# Side-chain replacements in a nanobody against a bacterial DUF5675 protein

The starting design was a nanobody that lay across the strands and neighboring loops of a bacterial DUF5675 domain-containing protein, using its framework as well as its three binding loops (CDRs). All structures and outcomes described here were computed predictions, and none was measured in the laboratory.

Target sequence: MNFIRVIIARRYEIHQTPGSLYVFDHDRAIANVKTLELPWLNNIRRESCIPPGTYDCERFDHPRMGQCWLLNDVPDRSEIMIHAGNFASGKKVDIEGCIMPGLRFIDINLDGNLDVADSVKAMNILRAILPDKFKLTIL

Starting nanobody: QVQLQESGGGLVQPGGSLRLSCAASGSTFSMEANGWYRQAPGKQRELVAAIFSDGAPFYADSVKGRFTISRDNAKNTVYLQMNSLKPEDTAVYYCTALVRGPRVGYWGQGTQVTVSS

A model of the two together, with the target as the first chain:
């Protein structure tokens, strides 16, 4: 039985959606990382973050990015993953609706929007503690 | 749709207690999760506590041991018991609800909590 629960608490901004991801073992927090997603634009493919709600996540070994987690049954979307990346707005966008973890927010490319830093390090933290399958609740 | 109304805010001295309530009205959708966020002046809105449909709670580190979230499903009401209040807890507190099925989040209008000596 899987007692891991993962929560993302979002902050909806005009051009991006930063957030905090918490990992709980039962009711005890065991990790916290930052997340960055696209802005909420009514679930428009390739432009919007995905709807809030609870998703089943499963391990996915991406040919280029390595171990990621695929979100199942996202309304009207496909291949929504938790994977490494830095940018969700401004001069550069690395994602088309995926969730990018990081350790801190910073304006890496000096475009006035927040980016996430240390995304690979954040992924490695998650890889060390998350099971192959877990539930993710996005608030 | 669903409407959320917070109540129970106010002015309180450090060390005091308040109980916030968040009443849901409108549609009778099942709640997947309920939460409380707060926003202090000049700060970003932050998650304070949440409770899931199975009754599991979680708390931000800054409020652990002092705040308790609970839900009365019969009344469609979520509570935040805030004990041992500190000036740092001064903020507008917003309740949120994530409704199962349509995957829609709702927010209340907020209630002011001021902790001042």
């Amino acid at each position: 039985m899987n007692f891991i629960r993962v929560i993302i608490a979002r902050r909806y901004e005009i051009h991006q959606t930063p957030g905090s991801l918490y990992v709980f073992d039962h009711d005890r927090a065991i990790a916290n990382v930052k997340t960055l997603e696209l802005p909420w634009l009514n679930n428009i493919r390739r432009e919007s973050c995905i709807p809030p709600g609870t998703y089943d996540c499963e391990r996915f070994d991406h040919p280029r990015m390595g171990q990621c987690w695929l979100l199942n049954d996202v309304p009207d979307r496909s291949e929504i993953m938790i994977h490494a990346g830095n940018f969700a707005s401004g001069k550069k966008v690395d994602i088309e609706g995926c969730i990018m973890p990081g350790l801190r927010f910073i304006d890496i490319n000096l475009d006035g929007n927040l980016d996430v830093a240390d995304s690979v390090k954040a992924m490695n933290i998650l890889r060390a503690i998350l099971p192959d399958k877990f539930k993710l609740t996005i608030l | 749709q669903v409407q959320l109304q917070e109540s129970g805010g106010g002015l309180v001295q450090p060390g005091g207690s308040l109980r916030l309530s968040c009443a849901a009205s409108g549609s009778t959708f099942s709640m997947e999760a309920n939460g409380w966020y707060r926003q202090a002046p000049g700060k970003q809105r932050e998650l304070v506590a949440a409770i899931f449909s199975d009754g599991a709670p979680f708390y931000a580190d800054s409020v652990k041991g002092r705040f308790t979230i609970s839900r009365d499903n019969a009344k469609n009401t979520v509570y935040l018991q805030m004990n041992s209040l500190k000036p740092e807890d001064t903020a507008v507190y917003y309740c949120t609800a994530l409704v199962r099925g349509p995957r829609v989040g709702y927010w209340g209008q907020g209630t002011q909590v001021t902790v001042s000596s």

Residues are numbered sequentially along each chain, not by an antibody scheme. In CDR2, Phe52 and Phe58 covered the strand surface around target Ile7, while Asp54 paired with target Arg5. Glu32 of CDR1 hydrogen-bonded to target Thr54, and Leu98 and Arg103 of CDR3 met the target stretch from Pro51 to Tyr55. In the framework, Tyr37 and Leu47 rested against target Ala9, and Gln44 against target Arg11.

Each trial made one replacement in the parent sequence, meaning the best nanobody up to that point.

## Trial 1: Phe52 to Tyr

Phe52 in CDR2 lay against target Arg5, Ile7 and Thr137. With tyrosine there, the design ranked far worse and was dropped. The nanobody could not be placed reliably, so no contacts explained the cost of the added hydroxyl.

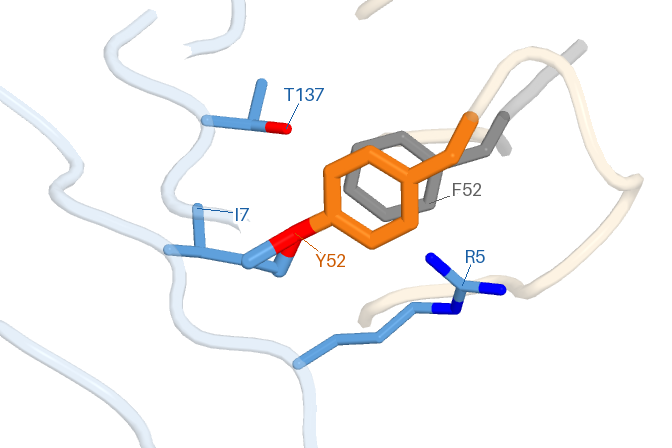
Phe52 to Tyr, with the old side chain in gray, the new one in orange, and target Arg5, Ile7 and Thr137 in blue. Dashes in these pictures mark polar contacts in a single prediction; the discussion ignores those that don't recur across predictions.

## Trial 2: Arg103 to Trp

Arg103 in CDR3 rested on target Pro51 and Tyr55. The calculation strongly disfavored tryptophan. No dependable arrangement emerged, perhaps because a broad, rigid ring could not stand in for a flexible, charged side chain.

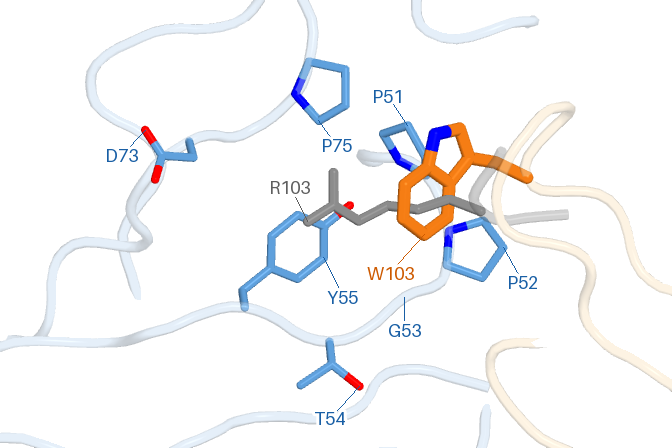
Arg103 to Trp, near target Pro51 through Tyr55, Asp73 and Pro75.

## Trial 3: Arg103 to Tyr

The same arginine, against target Pro51 and Tyr55, was exchanged for a smaller aromatic residue than before. This variant also ranked far worse. Its position was again uncertain, suggesting that the loss of arginine mattered more than ring size.

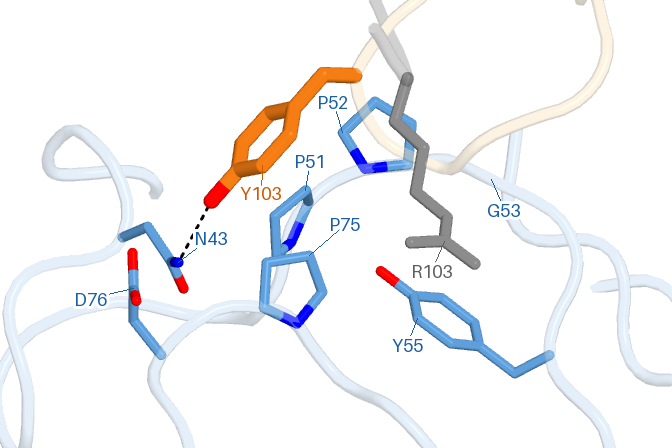
Arg103 to Tyr, among target residues including Pro51, Tyr55 and Pro75.

## Trial 4: Gly105 to Leu

Gly105 in CDR3 only grazed target Pro52. The leucine variant ranked better and became the parent sequence. Its new side chain reached Leu139, the target's last residue, and probably helped by covering nonpolar surface that glycine could not.

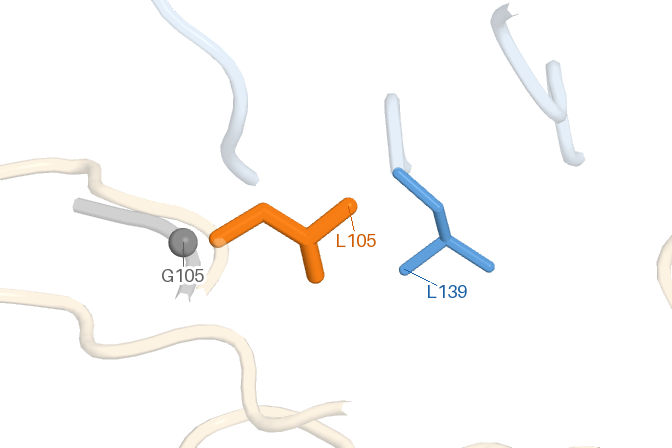
Gly105 to Leu, beside target Leu139.

## Trial 5: Tyr59 to Lys

Tyr59 in CDR2 made marginal contact with target Phe24. Lysine was favored by the calculation and carried forward. It found no consistent partner in this model, and binder Glu32 lost its hydrogen bond to the backbone of target Thr54, so the contacts did not account for the gain.

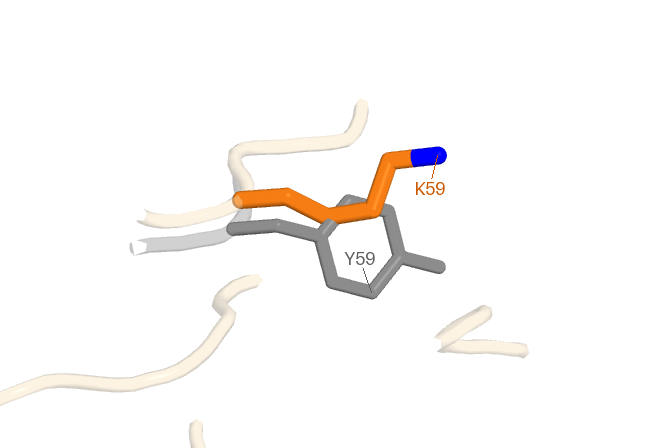
Tyr59 to Lys, with no target residue near enough to be drawn.

## Trial 6: Leu105 to Asp

The recently introduced Leu105 leaned on target Leu139. Aspartate ranked far worse, and leucine stayed. The complex could not be modelled with confidence, but a short, charged side chain was plausibly a poor neighbor for the target's leucine, since a carboxylate is costly to remove from water.

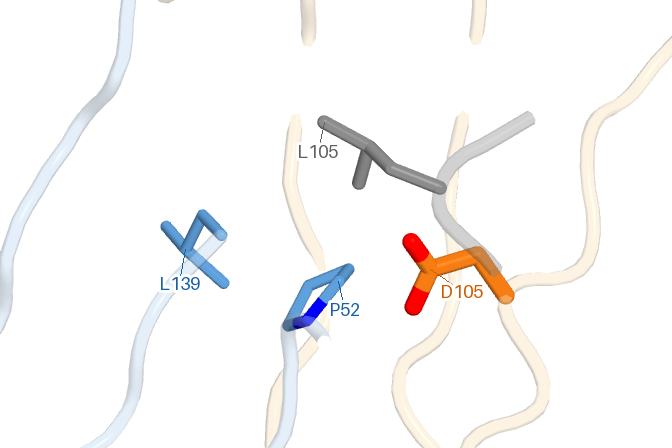
Leu105 to Asp, with target Pro52 and Leu139.

## Trial 7: Glu32 to Asn

Glu32 in CDR1 both lay against target Thr54 and hydrogen-bonded to it. The replacement was heavily disfavored. Asparagine kept a hydrogen bond but lost the packing, which suggested that glutamate's length or charge contributed something beyond that bond.

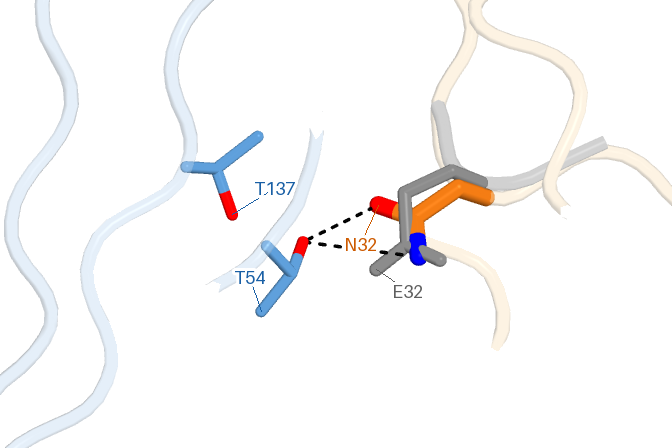
Glu32 to Asn, with target Thr54 and Thr137.

## Trial 8: Leu98 to Val

In the current parent sequence, Leu98 of CDR3 contacted target Leu139. Shortening it to valine gave a design that ranked worse. Val98 touched target Pro52 instead, and binder Glu32 and Arg103 gained hydrogen bonds to the backbone of target Thr54. These apparently did not repay the lost contact between leucines.

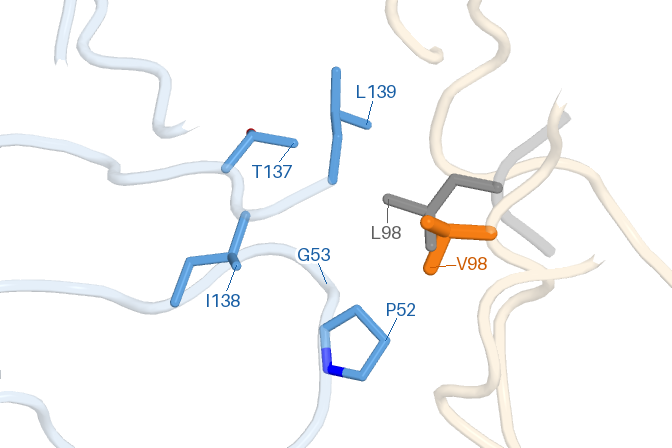
Leu98 to Val, with target Pro52, Gly53 and Thr137 through Leu139.

## Trial 9: Leu105 to Met

Binder Leu105, still against target Leu139, gave way to a more flexible nonpolar residue. The design ranked about the same, and leucine was retained. Methionine preserved the contact, while binder Arg103 gained a hydrogen bond to the backbone of target Thr54. Taken with glycine and aspartate, this implied that nonpolar bulk mattered more here than exact shape.

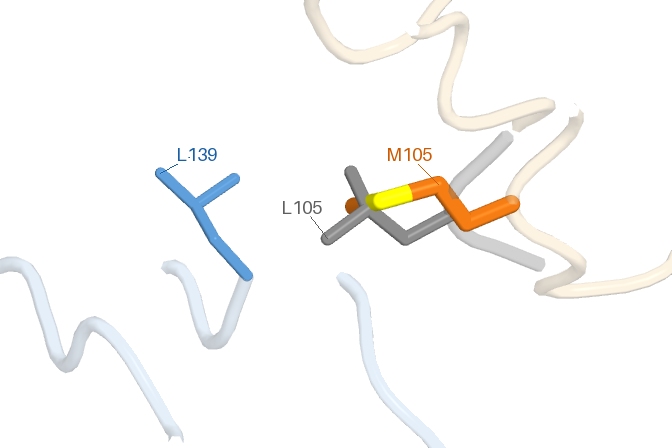
Leu105 to Met, beside target Leu139.

## Trial 10: Pro57 to Lys

Pro57 in CDR2 had no persistent contact with the target. The calculation favored lysine, which joined the parent sequence. Lys57 merely brushed target Phe24, His26 and Asp27, but in this design binder Lys59 formed a salt bridge with that aspartate. Extra positive charge near an acidic residue may have helped, as may the release of proline's backbone constraint.

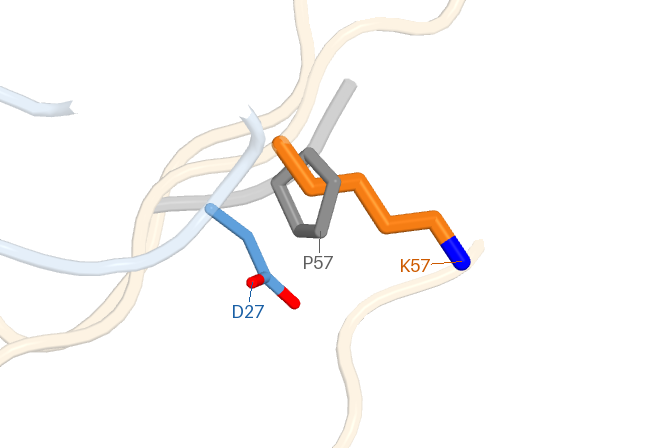
Pro57 to Lys, near target Asp27.

## Trial 11: Leu98 to Phe

Binder Leu98, in contact with target Leu139, was this time enlarged. Phenylalanine ranked worse and was not kept. The ring reached target Pro52 and Gly53 as well as Leu139, but binder Glu32 lost its packing against target Thr54, and binder Leu47 parted from target Leu139. With valine also disfavored, leucine seemed the size that reached its partner without disturbing other contacts.

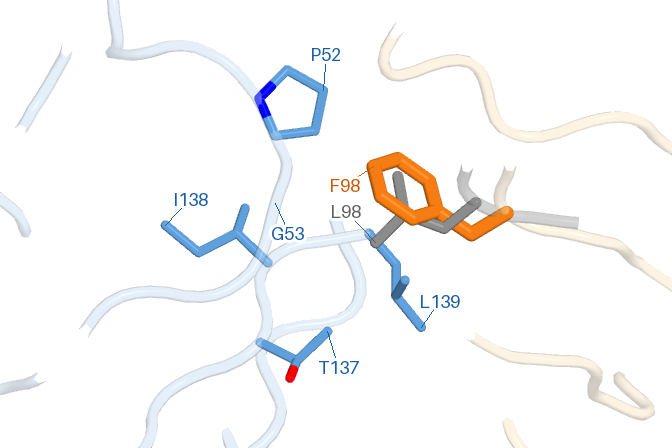
Leu98 to Phe, with target Pro52, Gly53 and Thr137 through Leu139.

## Trial 12: Asp54 to Trp

Asp54 in CDR2 formed a salt bridge with target Arg5. Tryptophan was disfavored by the calculation. It lay over target Arg5 and Ile7 and hydrogen-bonded to the backbone of target His26, and the nanobody shifted. Binder Ala56 and Leu98 gained contacts, whereas binder Leu47 left target Ile7 and Leu139, and binder Glu32 no longer rested on target Thr54. Losing the charge pair and the earlier seating probably outweighed the gains.

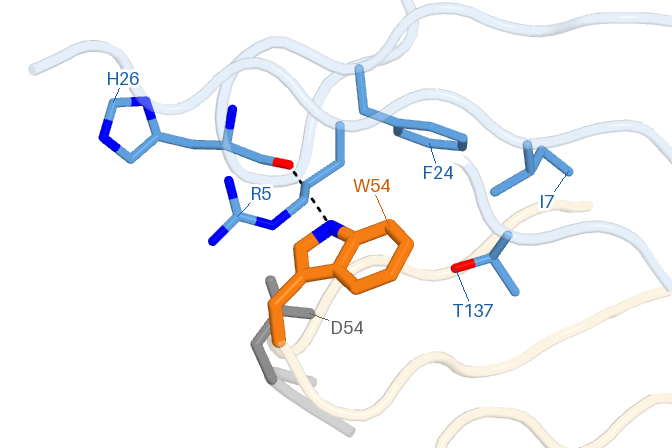
Asp54 to Trp, with the old binder laid onto the new pose, near target Arg5, Ile7, Phe24, His26 and Thr137.

## Trial 13: Phe52 to Tyr

The first replacement was repeated in the current parent sequence, where Phe52 touched target Phe24 as well as Arg5, Ile7 and Thr137. This time the ranking was essentially unchanged, and phenylalanine stayed. Tyrosine held the same contacts and added a hydrogen bond to target Thr137, without evident benefit. The contrast with trial 1 suggested that the intervening replacements had together made the modelled interface more tolerant.

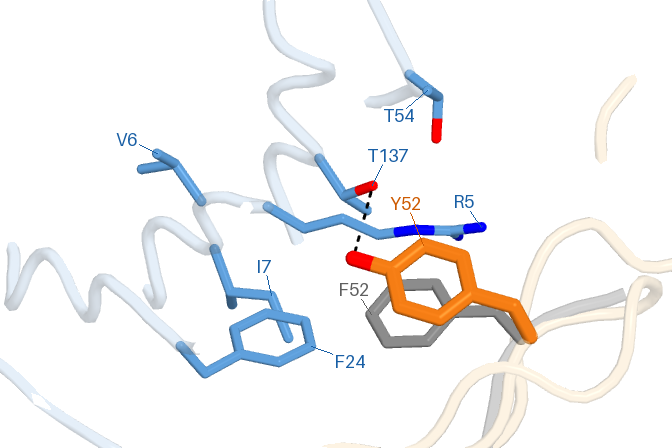
Phe52 to Tyr, among target residues including Arg5, Ile7, Phe24 and Thr137.

## Trial 14: Phe58 to Glu

Phe58 in CDR2 sat on a hydrophobic patch formed by target Ile7, Tyr22 and Phe24. The glutamate variant ranked far worse. Glu58 gained a salt bridge with target Arg5 and still touched target Ile7 and Phe24, but no longer Tyr22. Binder Leu47, Phe52 and Lys59 also lost their links to target Leu139, Phe24 and Asp27, respectively. A new charge pair was apparently a poor trade for aromatic cover of this patch.

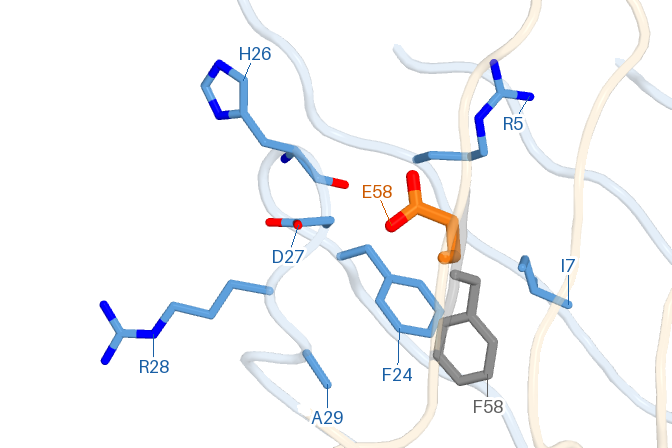
Phe58 to Glu, among target residues including Arg5, Ile7, Phe24 and Asp27.

## Trial 15: Arg103 to Gln

By now binder Arg103 lay against target Pro51, Tyr55 and Pro75, and hydrogen-bonded to that tyrosine and to the backbone of target Pro52. Glutamine was strongly disfavored. It kept the hydrogen bonds, but of the packing contacts only target Pro51 remained, and binder Lys59 lost its salt bridge with target Asp27. Arginine's reach or charge therefore seemed important beyond its hydrogen bonding.

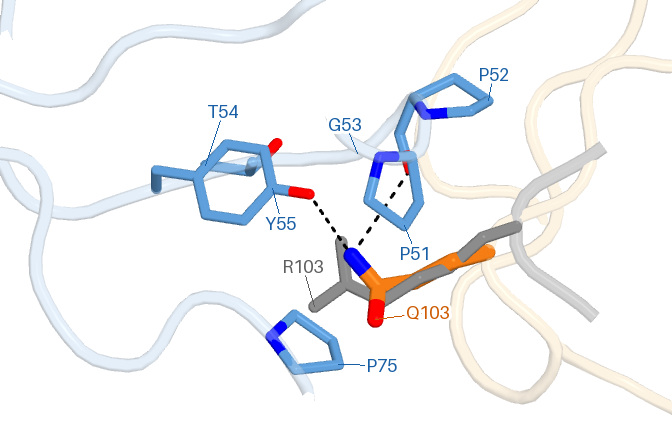
Arg103 to Gln, with target Pro51 through Tyr55 and Pro75.

## Trial 16: Arg103 to Tyr

Tyrosine was tried again in place of Arg103, with its contacts to target Pro51, Pro52, Tyr55 and Pro75. The result ranked far worse than the parent sequence. The ring met the target's prolines but lost both the contact with Tyr55 and arginine's hydrogen bonds, and gains at binder Glu32 and Leu98 did not compensate. The site appeared to favor packing and polar bonding together, as arginine supplied them.

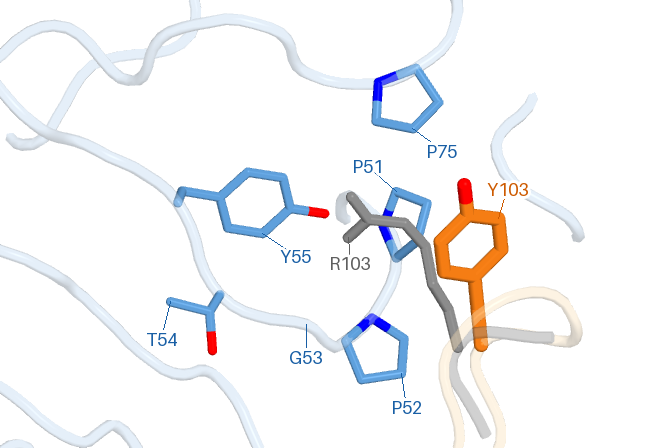
Arg103 to Tyr, with target Pro51 through Tyr55 and Pro75.

## The resulting design

The best design was that of trial 10, combining Gly105 to Leu, Tyr59 to Lys and Pro57 to Lys. It ranked far better than the start, and its interface was predicted with confidence.

Final nanobody: QVQLQESGGGLVQPGGSLRLSCAASGSTFSMEANGWYRQAPGKQRELVAAIFSDGAKFKADSVKGRFTISRDNAKNTVYLQMNSLKPEDTAVYYCTALVRGPRVLYWGQGTQVTVSS

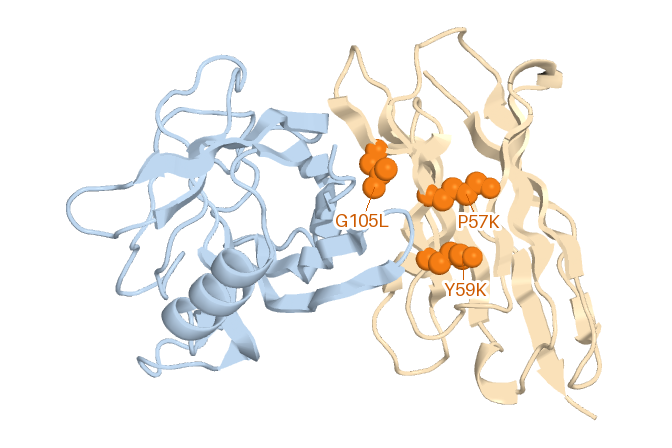
The whole final complex, with the target in pale blue, the binder in pale orange and the side chains that differ from the start as orange spheres.

## What the predictions favored against this target

The predictions favored aromatic rings at binder positions 52 and 58, covering the strand surface around target Ile7 and Phe24. Target Leu139 was best met by nonpolar side chains: leucine at binder position 98 and leucine or methionine at 105, alongside framework Leu47, which was never varied.

Around these patches, the calculation preferred binder Glu32 at target Thr54, binder Asp54 opposite target Arg5, and lysines at binder positions 57 and 59 near target Asp27. Binder Arg103, against target Pro51, Tyr55 and Pro75, ranked far above every substitute tried.

The changes to avoid were acidic residues at binder positions 58 and 105, a smaller or larger side chain at 98, shorter amides at 32 and 103, and aromatic rings in place of the charges at 54 and 103. New contacts generally did not improve predicted binding when they came at the expense of established ones.